# Changing a minibinder against a LUD domain-containing protein

The starting design was a helical minibinder of 87 residues, modelled with its second helix lying across a strand of the target, a LUD domain-containing protein from Flavobacteriia.

Target sequence: MWKKIKQILGAPPDSSGKEDEDLEFVTFTKKDPIDVQFTKNFISGGGMFFYSENEQTVLQHLNDIMINENAEEVVCFDKELESLLNRLNIKHSKRYNQNSDFAFIKCEYLVAYDGSIMLSSHKTNGRKQEEMPGNIIVYATPKQFVANVSEALTKLKYAKKDDIPTNISSIRGKNMHDLQVSSNHKNIYLILAEEIK

Starting binder sequence: MSEKKIAERIREIFEILKKLFKKVAESKDPEEIMRLLLKIFSYLTQLSNLIKFLTDEKFKDFKKEFEKELEKFAEIFEEMLDDALEQ

A model of the two together, with the target as the first chain:
């Protein structure tokens, strides 16, 4: 739930017998809407969540991420996202290089059950998870929430029946309590943006 | 951004969060409550991120004081979240 925020701030978890809760789980309540369920699980899993009601707030969050992380250059394949980078005068390229520790991408779905973000070759320009930078800024909208992986895959197959992506994967945040050796655990900065009118 | 400006931003966000908590408690519109909850999640993330960049020893007491306040808000927010979503 809020364990990640408390851990980042250096507060200990509640002592005496509470550490069993860190192993889980995932007992979410069924009354949570999927957007709340995703957000709780994403943050609890170590993801960084930013909500934007308009484009100016998207630009503010993107700029803050770059400044606070001392990031200089971003890998980006999407023309709409490149437009945002250009408006902030952020250096970017379509090629992964050793000087680019950040990617700025869209995703397929935001999976509420486990707080993961589904990617495909359409969003990564054909790169696999292990080829992606360790720091990923994701641009998404509320229409991309799904309850679980099965729903996400079903929707993806029907939405893309003429051009089914070949490399479908998930990324998850890094949790300080997890021993991280997996390439699918990333530093994720999710910018959830309401559609601009 | 200097660490002094980071600390000022942290105080600003804390005041914004107080106002958002009040609006959630007063709202009876489920769509408004949802947007407010997402804003609160976003500001809590921003606070967590900003705090990790306060490394200078002169901010040690500020950081300790702020961590206590944030813990109180996190507990209140969990209760508000459960109450707001039951409606």
């Amino acid at each position: 739930m809020w364990k990640k925020i408390k851990q980042i701030l250096g507060a200990p978890p509640d002592s005496s017998g509470k550490e069993d809760e860190d192993l889980e789980f995932v007992t979410f309540t069924k009354k949570d809407p999927i957007d709340v369920q995703f957000t709780k699980n994403f943050i609890s899993g170590g993801g960084m969540f930013f909500y934007s009601e308009n484009e100016q707030t998207v630009l503010q969050h993107l700029n803050d991420i770059m400044i606070n992380e001392n990031a200089e250059e971003v890998v980006c394949f999407d023309k709409e996202l490149e437009s945002l980078l250009n408006r902030l005068n952020i250096k970017h390229s379509k090629r992964y290089n050793q000087n680019s520790d950040f990617a700025f991408i869209k995703c397929e779905y935001l999976v509420a059950y486990d707080g993961s973000i589904m990617l495909s070759s359409h969003k990564t320009n054909g790169r696999k998870q292990e080829e992606m930078p360790g720091n990923i800024i994701v641009y998404a909208t509320p229409k991309q929430f799904v309850a679980n992986v099965s729903e996400a895959l079903t929707k993806l197959k029907y939405a893309k029946k003429d051009d089914i992506p070949t490399n479908i994967s998930s990324i998850r945040g890094k949790n300080m309590h997890d021993l991280q050796v997996s390439s699918n655990h990333k530093n994720i900065y999710l910018i959830l943006a309401e559609e601009i009118k | 951004m200097s660490e002094k400006k980071i600390a000022e931003r942290i105080r600003e966000i804390f005041e914004i969060l107080k106002k958002l908590f009040k609006k959630v408690a007063e709202s009876k519109d489920p769509e408004e409550i949802m947007r407010l909850l997402l804003k609160i999640f976003s500001y809590l993330t921003q606070l967590s991120n900003l705090i990790k960049f306060l490394t200078d020893e002169k901010f040690k007491d500020f950081k300790k004081e702020f961590e206590k306040e944030l813990e109180k808000f996190a507990e209140i927010f969990e209760e508000m979240l459960d109450d707001a979503l039951e409606q």

Binder Ser42 and Thr45 hydrogen-bonded to the strand's backbone at target Tyr51 and Phe49, respectively. Beside them, binder Phe41 sat among target Val36, Thr39, Lys40, Ile43 and Phe49, while binder Lys39 formed a salt bridge with target Glu53. The binder's third helix and tail added scattered contacts.

All structures and outcomes here were computed, and none was measured in an assay. Each design was made from, and compared with, the best one so far, called the template.

## Phe53→Tyr/Glu78→Phe

The Phe53→Tyr/Glu78→Phe variant was predicted to bind far less strongly. In the template, binder Phe53 had grazed target Asn68 and Glu69, and Glu78, in the binder's third helix, had no steady partner. The variant could not be placed reliably on the target, so its contacts offered no explanation.

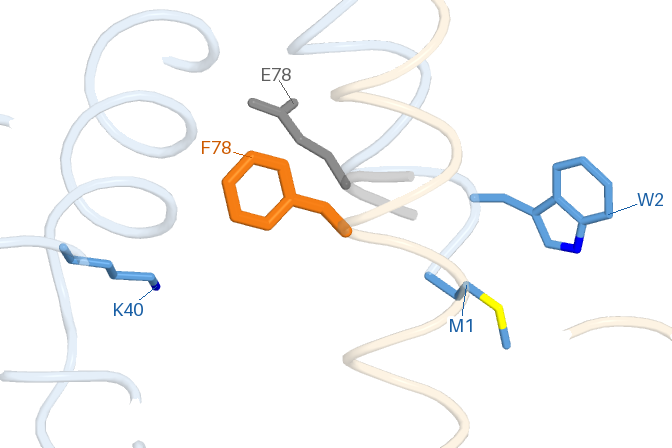
Binder Glu78→Phe near target Met1, Trp2 and Lys40, with the old side chain gray, the new one orange and target residues blue. The close-ups each come from a single predicted structure, whose polar contacts are dashed; only those that persist from model to model count as bonds in the text.

## Glu78→Gln/Glu86→Ser

Where Glu78→Gln/Glu86→Ser was made, predicted affinity fell steeply. Glu86, in the binder's tail, had only brushed target Lys31, yet again no dependable pose emerged. Both designs so far had removed the charge of Glu78, hinting that it mattered, although neither changed that residue alone.

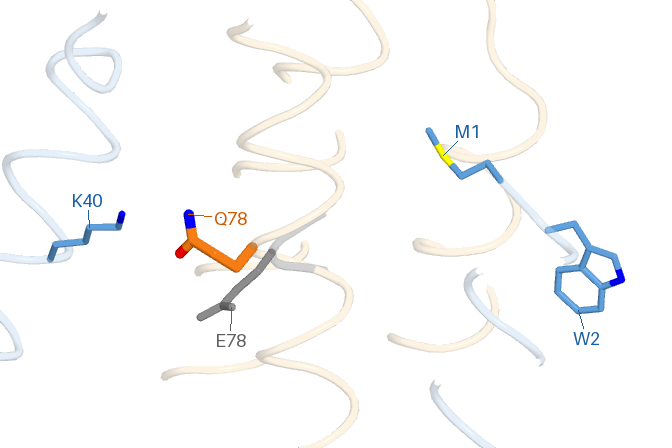
Binder Glu78→Gln near target Met1, Trp2 and Lys40.

## Ser42→Met/Leu85→Val

The computed outcome of Ser42→Met/Leu85→Val was a loss of binding. Methionine gave up serine's hydrogen bond to the backbone of target Tyr51 and reached target Asp35 and Leu192 in a different pose. In the tail, valine lost leucine's contact with target Asp32. A long side chain may have fitted poorly against the strand, but either change could have contributed.

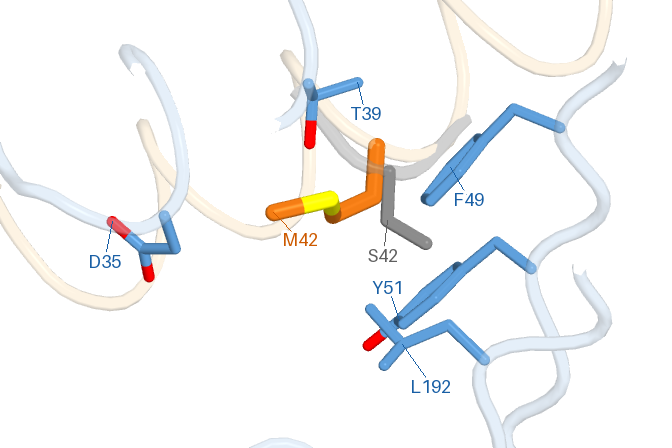
Binder Ser42→Met near target Asp35, Phe49, Tyr51 and Leu192, with the old binder laid onto the new pose.

## Phe41→Leu

Phe41→Leu was predicted to be highly detrimental relative to the template. The phenylalanine ring had spanned the target's helix around Ile43 and its strand at Phe49, and with leucine the binder found no convincing placement. The smaller, branched side chain presumably could not cover the same surface.

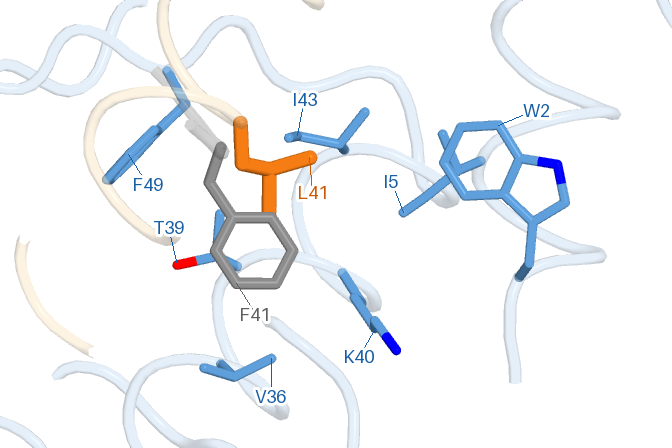
Binder Phe41→Leu among target Val36, Thr39, Lys40, Ile43 and Phe49.

## Arg35→Ser/Phe53→Ile

The Arg35→Ser/Phe53→Ile variant was expected to bind about as strongly as the template. Both original residues had met the target only lightly, from opposite ends of the second helix. In a shifted pose, binder Ser35 hydrogen-bonded to target Tyr51 and binder Ile53 rested against target Asn68. These contacts brought no net advantage, and the starting design remained the template.

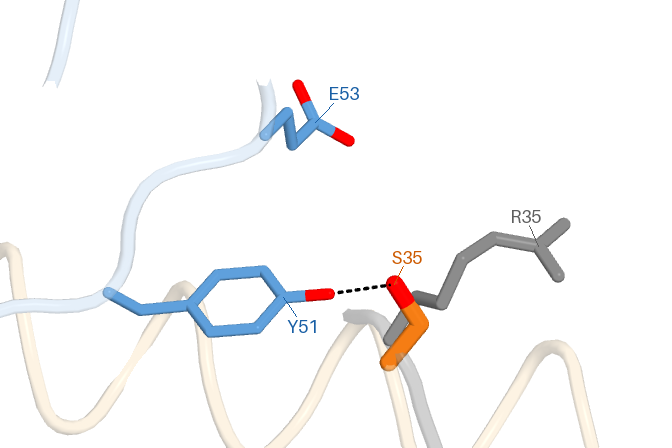
Binder Arg35→Ser beside target Tyr51 and Glu53.

## Met34→Lys/Thr45→Ser

With Met34→Lys/Thr45→Ser, modelled affinity climbed. Binder Met34 had lain against target Pro33, Asp35 and Val36, whereas lysine formed a salt bridge with Asp35. Binder Ser45 kept the hydrogen bond to the backbone of target Phe49 but lost threonine's contact with target Met48. The pose shifted, bringing binder Ser48 and Ile51 against target Trp2 and Met1.

Pairing a positive side chain with the aspartate was a plausible source of the gain, although the two changes were not separated. Both entered the template.

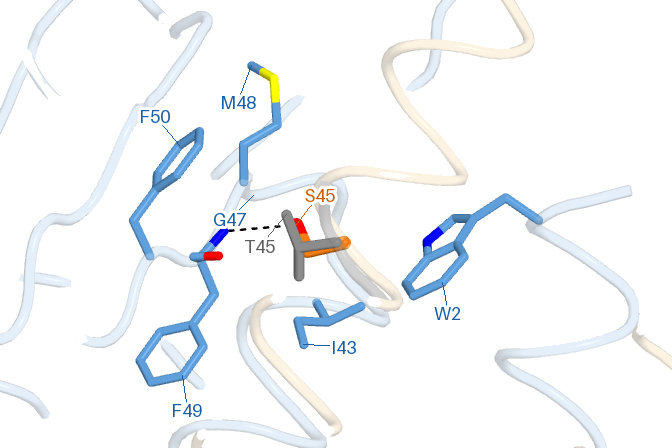
Binder Thr45→Ser beside target Met48, Phe49 and Phe50.

## Lys39→Ala/Phe41→Tyr/Phe53→Trp

The predicted result of Lys39→Ala/Phe41→Tyr/Phe53→Trp was weaker binding. Alanine removed the salt bridge to target Glu53, and tyrosine lost phenylalanine's contacts with target Leu9 and Val36. Tryptophan settled against target Asn68 and Glu69, but the pose shifted and binder Ser48 and Ile51 lost their partners. The missing charge pair, or a hydroxyl added to a largely nonpolar site, may have outweighed the new packing.

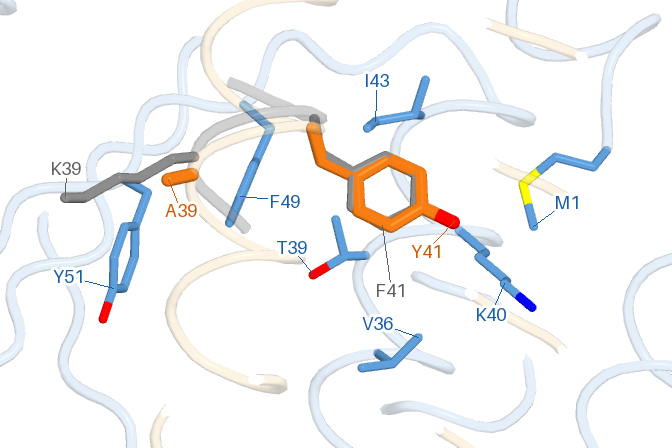
Binder Phe41→Tyr and Lys39→Ala with target Val36, Ile43, Phe49 and Tyr51.

## Leu44→Ile

Relative to the template, Leu44→Ile was computed to be neutral for binding. This second-helix position lost its contact with target Leu9, and other binder residues let go of target Met1 and Trp2. These contacts near the target's amino terminus therefore seemed to contribute little. Leucine was retained.

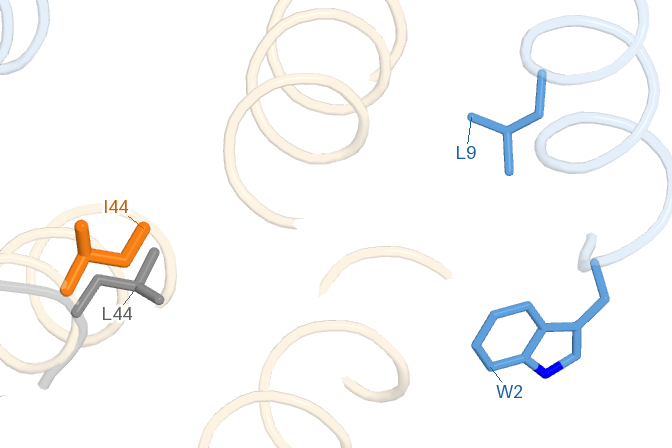
Binder Leu44→Ile near target Trp2 and Leu9.

## Arg35→Asn/Ser42→Asn

The Arg35→Asn/Ser42→Asn variant was predicted to bind much less strongly. The binder adopted a different pose, in which its Asn35 had no steady partner and its Asn42 touched target Phe49 and Tyr51 without serine's backbone hydrogen bond. Together with the methionine design, this suggested that position 42 needed a small side chain with a well-placed hydroxyl, and that polarity alone was insufficient.

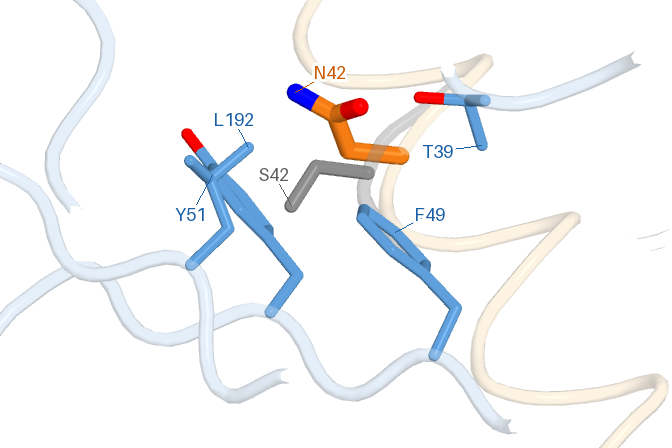
Binder Ser42→Asn near target Thr39, Phe49, Tyr51 and Leu192, with the old binder superposed on the new pose.

## Ala74→Leu/Leu85→Thr

Where Ala74→Leu/Leu85→Thr was made, predicted affinity was preserved. In the third helix, leucine reached target Ile5 as well as Ile8, while threonine in the tail lost contact with target Asp32 and Pro33. The effects may have cancelled, or both may have been small. Neither change was kept.

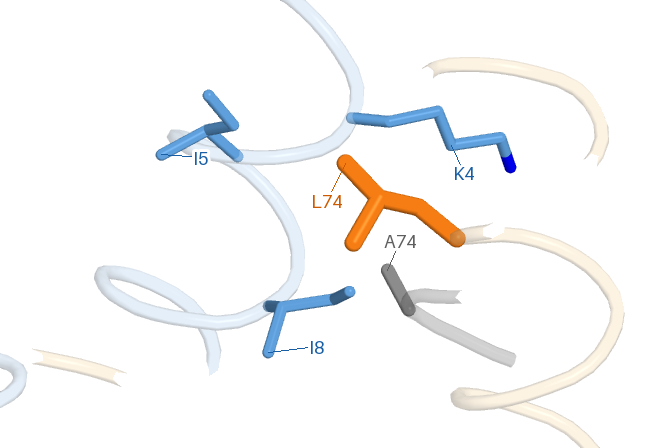
Binder Ala74→Leu beside target Lys4, Ile5 and Ile8.

## Lys52→Ile

The modelled outcome of Lys52→Ile was a loss of binding. Neither side chain at this second-helix position touched the target steadily. Farther away, binder Glu67 and Ala74 lost contact with target Met1 and Ile8, but the contacts did not clearly explain the result.

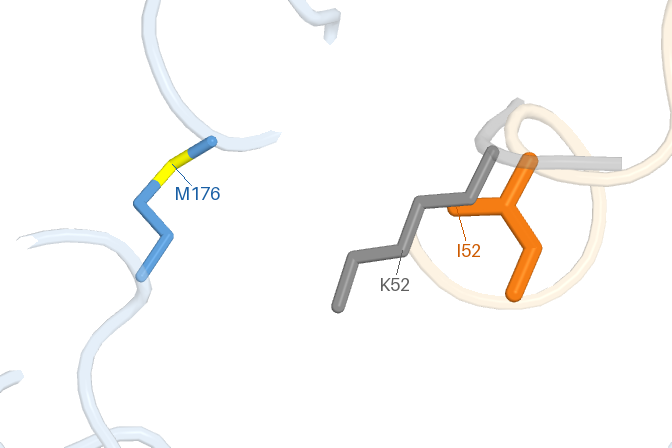
Binder Lys52→Ile with target Met176.

## Phe41→Leu/Lys52→Gln

Phe41→Leu/Lys52→Gln was expected to be detrimental to binding. Of the ring's former partners, leucine kept only target Thr39, while glutamine just reached target Met176. As the pose shifted, binder Lys34 lost its salt bridge to target Asp35, although binder Glu78 gained one to target Lys40. The sparse packing fitted the earlier Phe41→Leu result, but removing Lys52 could also have contributed.

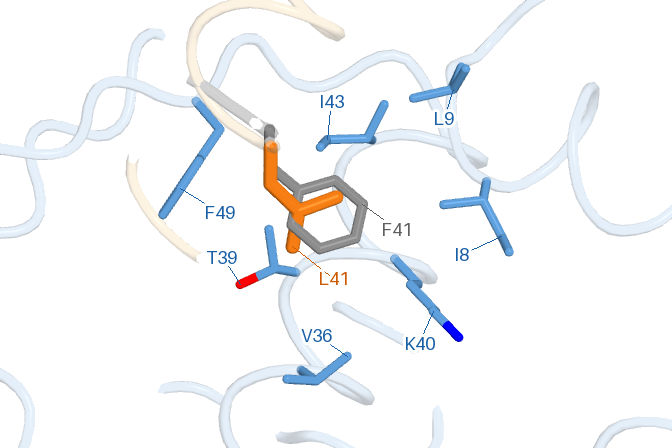
Binder Phe41→Leu with target Leu9, Val36, Thr39, Ile43 and Phe49.

## Ser45→Thr/Asn49→Met/Leu81→Met

The Ser45→Thr/Asn49→Met/Leu81→Met variant was predicted to bind about as strongly as the template. Threonine kept the backbone hydrogen bond to target Phe49 and added packing on either side of it. Binder Met49 reached target Phe50, Ile65 and Asn68, where asparagine had touched only target Met48, and binder Met81 made no lasting contact. The wider packing brought no evident benefit, and the template stood.

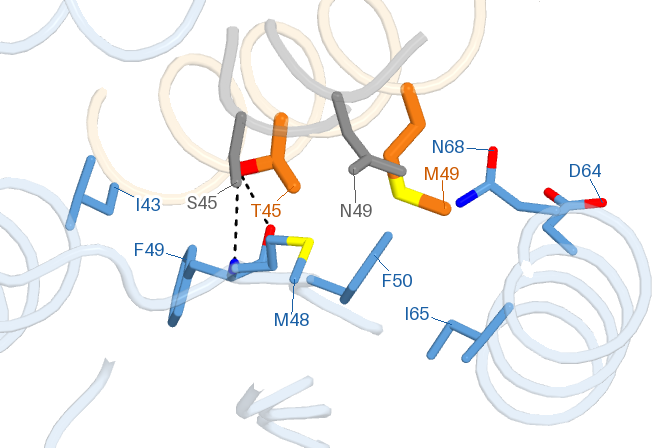
Binder Ser45→Thr and Asn49→Met with target Met48, Phe49, Phe50, Ile65 and Asn68.

## Asn49→Trp

With Asn49→Trp, computed affinity climbed sharply. Tryptophan kept the contact with target Met48, extended to target Phe50, Asp64, Ile65, Asn68 and Tyr189, and hydrogen-bonded to target Glu69. Binder Phe53 also closed against that glutamate.

As the only change, tryptophan could be credited with the gain. Its broad indole ring probably filled a space between the target's strands and helix that asparagine had left open, while offering a ring NH to the acidic rim. This design became the template.

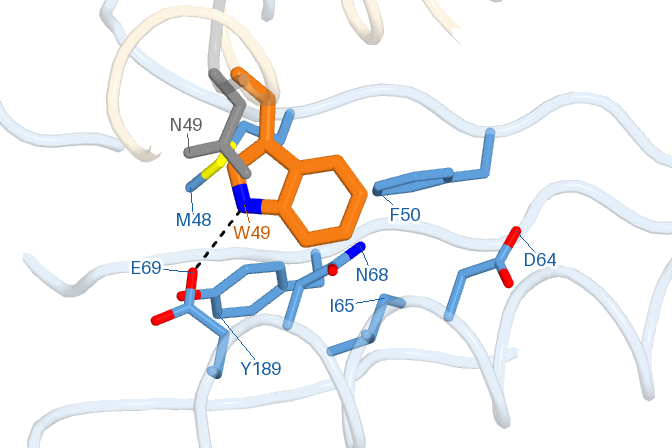
Binder Asn49→Trp among target Met48, Phe50, Ile65, Asn68, Glu69 and Tyr189.

## Ser42→Thr/Ala74→Gly

The predicted outcome of Ser42→Thr/Ala74→Gly was a loss of binding. In this template, serine hydrogen-bonded to the backbone of both target Phe49 and Tyr51, whereas threonine kept only the bond to Tyr51. Glycine lost alanine's contact with target Ile5. Threonine's extra methyl may have crowded the strand, and glycine may have loosened the third helix.

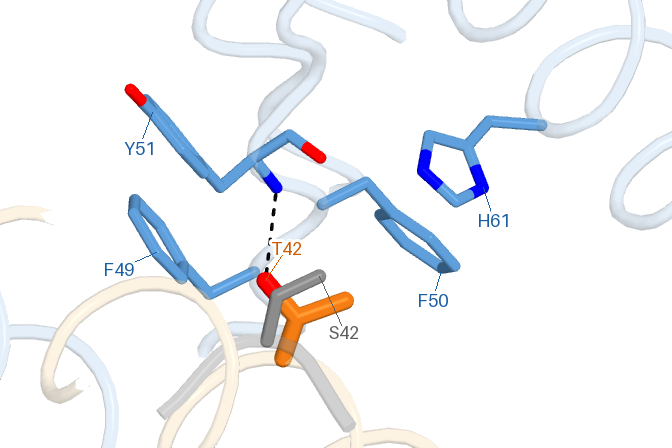
Binder Ser42→Thr beside target Phe49, Phe50, Tyr51 and His61.

## Leu85→Tyr

Leu85→Tyr was modelled as neutral relative to the template. Leucine had touched target Asp32 and Pro33, and tyrosine lay against target Lys31, Pro33 and Val36. The binder's tail appeared able to meet this loop region with either side chain, and the template was unchanged.

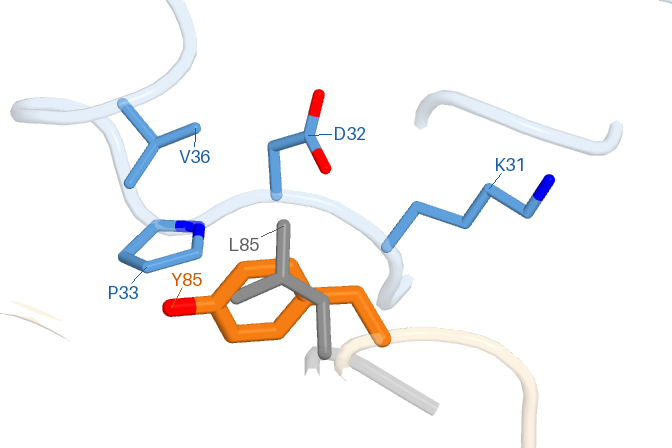
Binder Leu85→Tyr near target Lys31, Asp32, Pro33 and Val36.

## Leu17→Ile/Trp49→Met

The Leu17→Ile/Trp49→Met variant was expected to bind far less strongly. Position 17, in the binder's first helix, had no steady target contact before or after. Methionine still touched target Met48, Phe50 and Asn68, but lost target Asp64, Ile65 and Tyr189 and the hydrogen bond to Glu69. Removing the indole was the likelier cause, given its earlier effect alone.

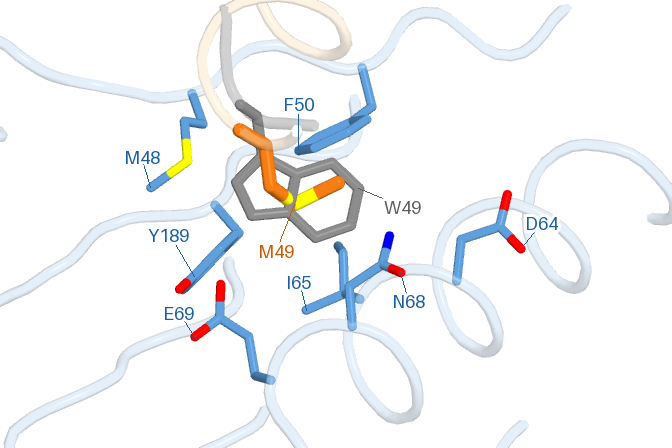
Binder Trp49→Met among target Met48, Phe50, Ile65, Asn68, Glu69 and Tyr189.

## Leu47→Ile/Phe53→Lys/Leu85→Tyr

Where Leu47→Ile/Phe53→Lys/Leu85→Tyr was made, predicted affinity rose. Lysine replaced phenylalanine's packing against target Asn68 and Glu69 with a salt bridge to Glu69, and binder Trp49 now also packed against that residue. Binder Tyr85 covered target Asp32, Pro33 and Val36, while binder position 47 still had no steady partner.

Because Leu85→Tyr alone had been neutral, the charge pair was the most plausible explanation, although a contribution from Ile47 or the combination remained possible. All three changes were kept.

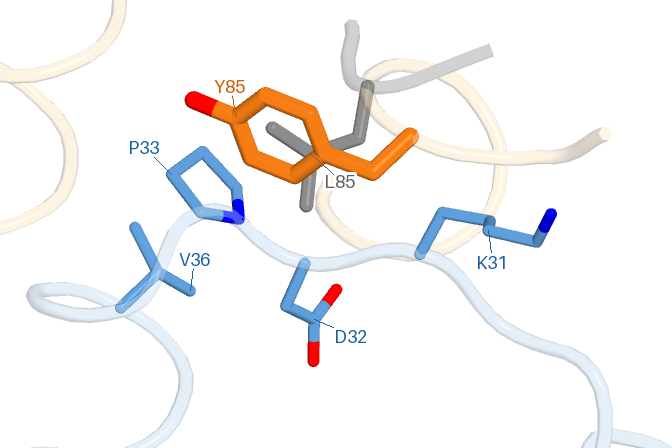
Binder Leu85→Tyr beside target Lys31, Asp32, Pro33 and Val36.

## The final design

That last design was the best overall and was predicted to bind far more strongly than the starting design. It carried Met34→Lys/Thr45→Ser/Leu47→Ile/Asn49→Trp/Phe53→Lys/Leu85→Tyr.

Final binder sequence: MSEKKIAERIREIFEILKKLFKKVAESKDPEEIKRLLLKIFSYLSQISWLIKKLTDEKFKDFKKEFEKELEKFAEIFEEMLDDAYEQ

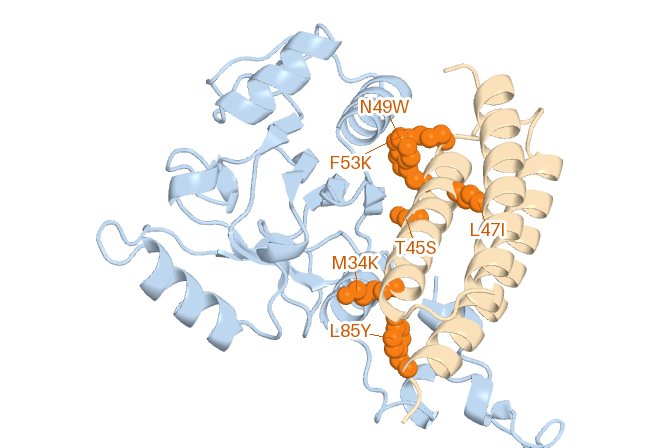
The whole final complex, with the target pale blue, the binder pale orange and side chains that differ from the start as orange spheres.

## What the target wanted from a binder

The predictions favored an interface carried by the binder's second helix, with small hydroxyl side chains facing the backbone of target Phe49 and Tyr51. Serine was preferred at binder position 42, while either serine or threonine made the hydrogen bond at 45. Aromatic residues flanked this center: binder Phe41 against target Val36, Ile43 and Phe49, and binder Trp49 against target Phe50, Ile65 and Tyr189. Around them, the favored design paired binder lysines 34, 39 and 53 with target Asp35, Glu53 and Glu69, respectively, although no pair was tested alone.

The predictions disfavored leucine at binder position 41 and isoleucine at 52, as well as designs that enlarged Ser42 or removed Trp49. Binder Glu78 also seemed worth keeping, for reasons the contacts left unclear. Extra packing near the target's amino terminus or from the binder's tail showed no clear benefit of its own.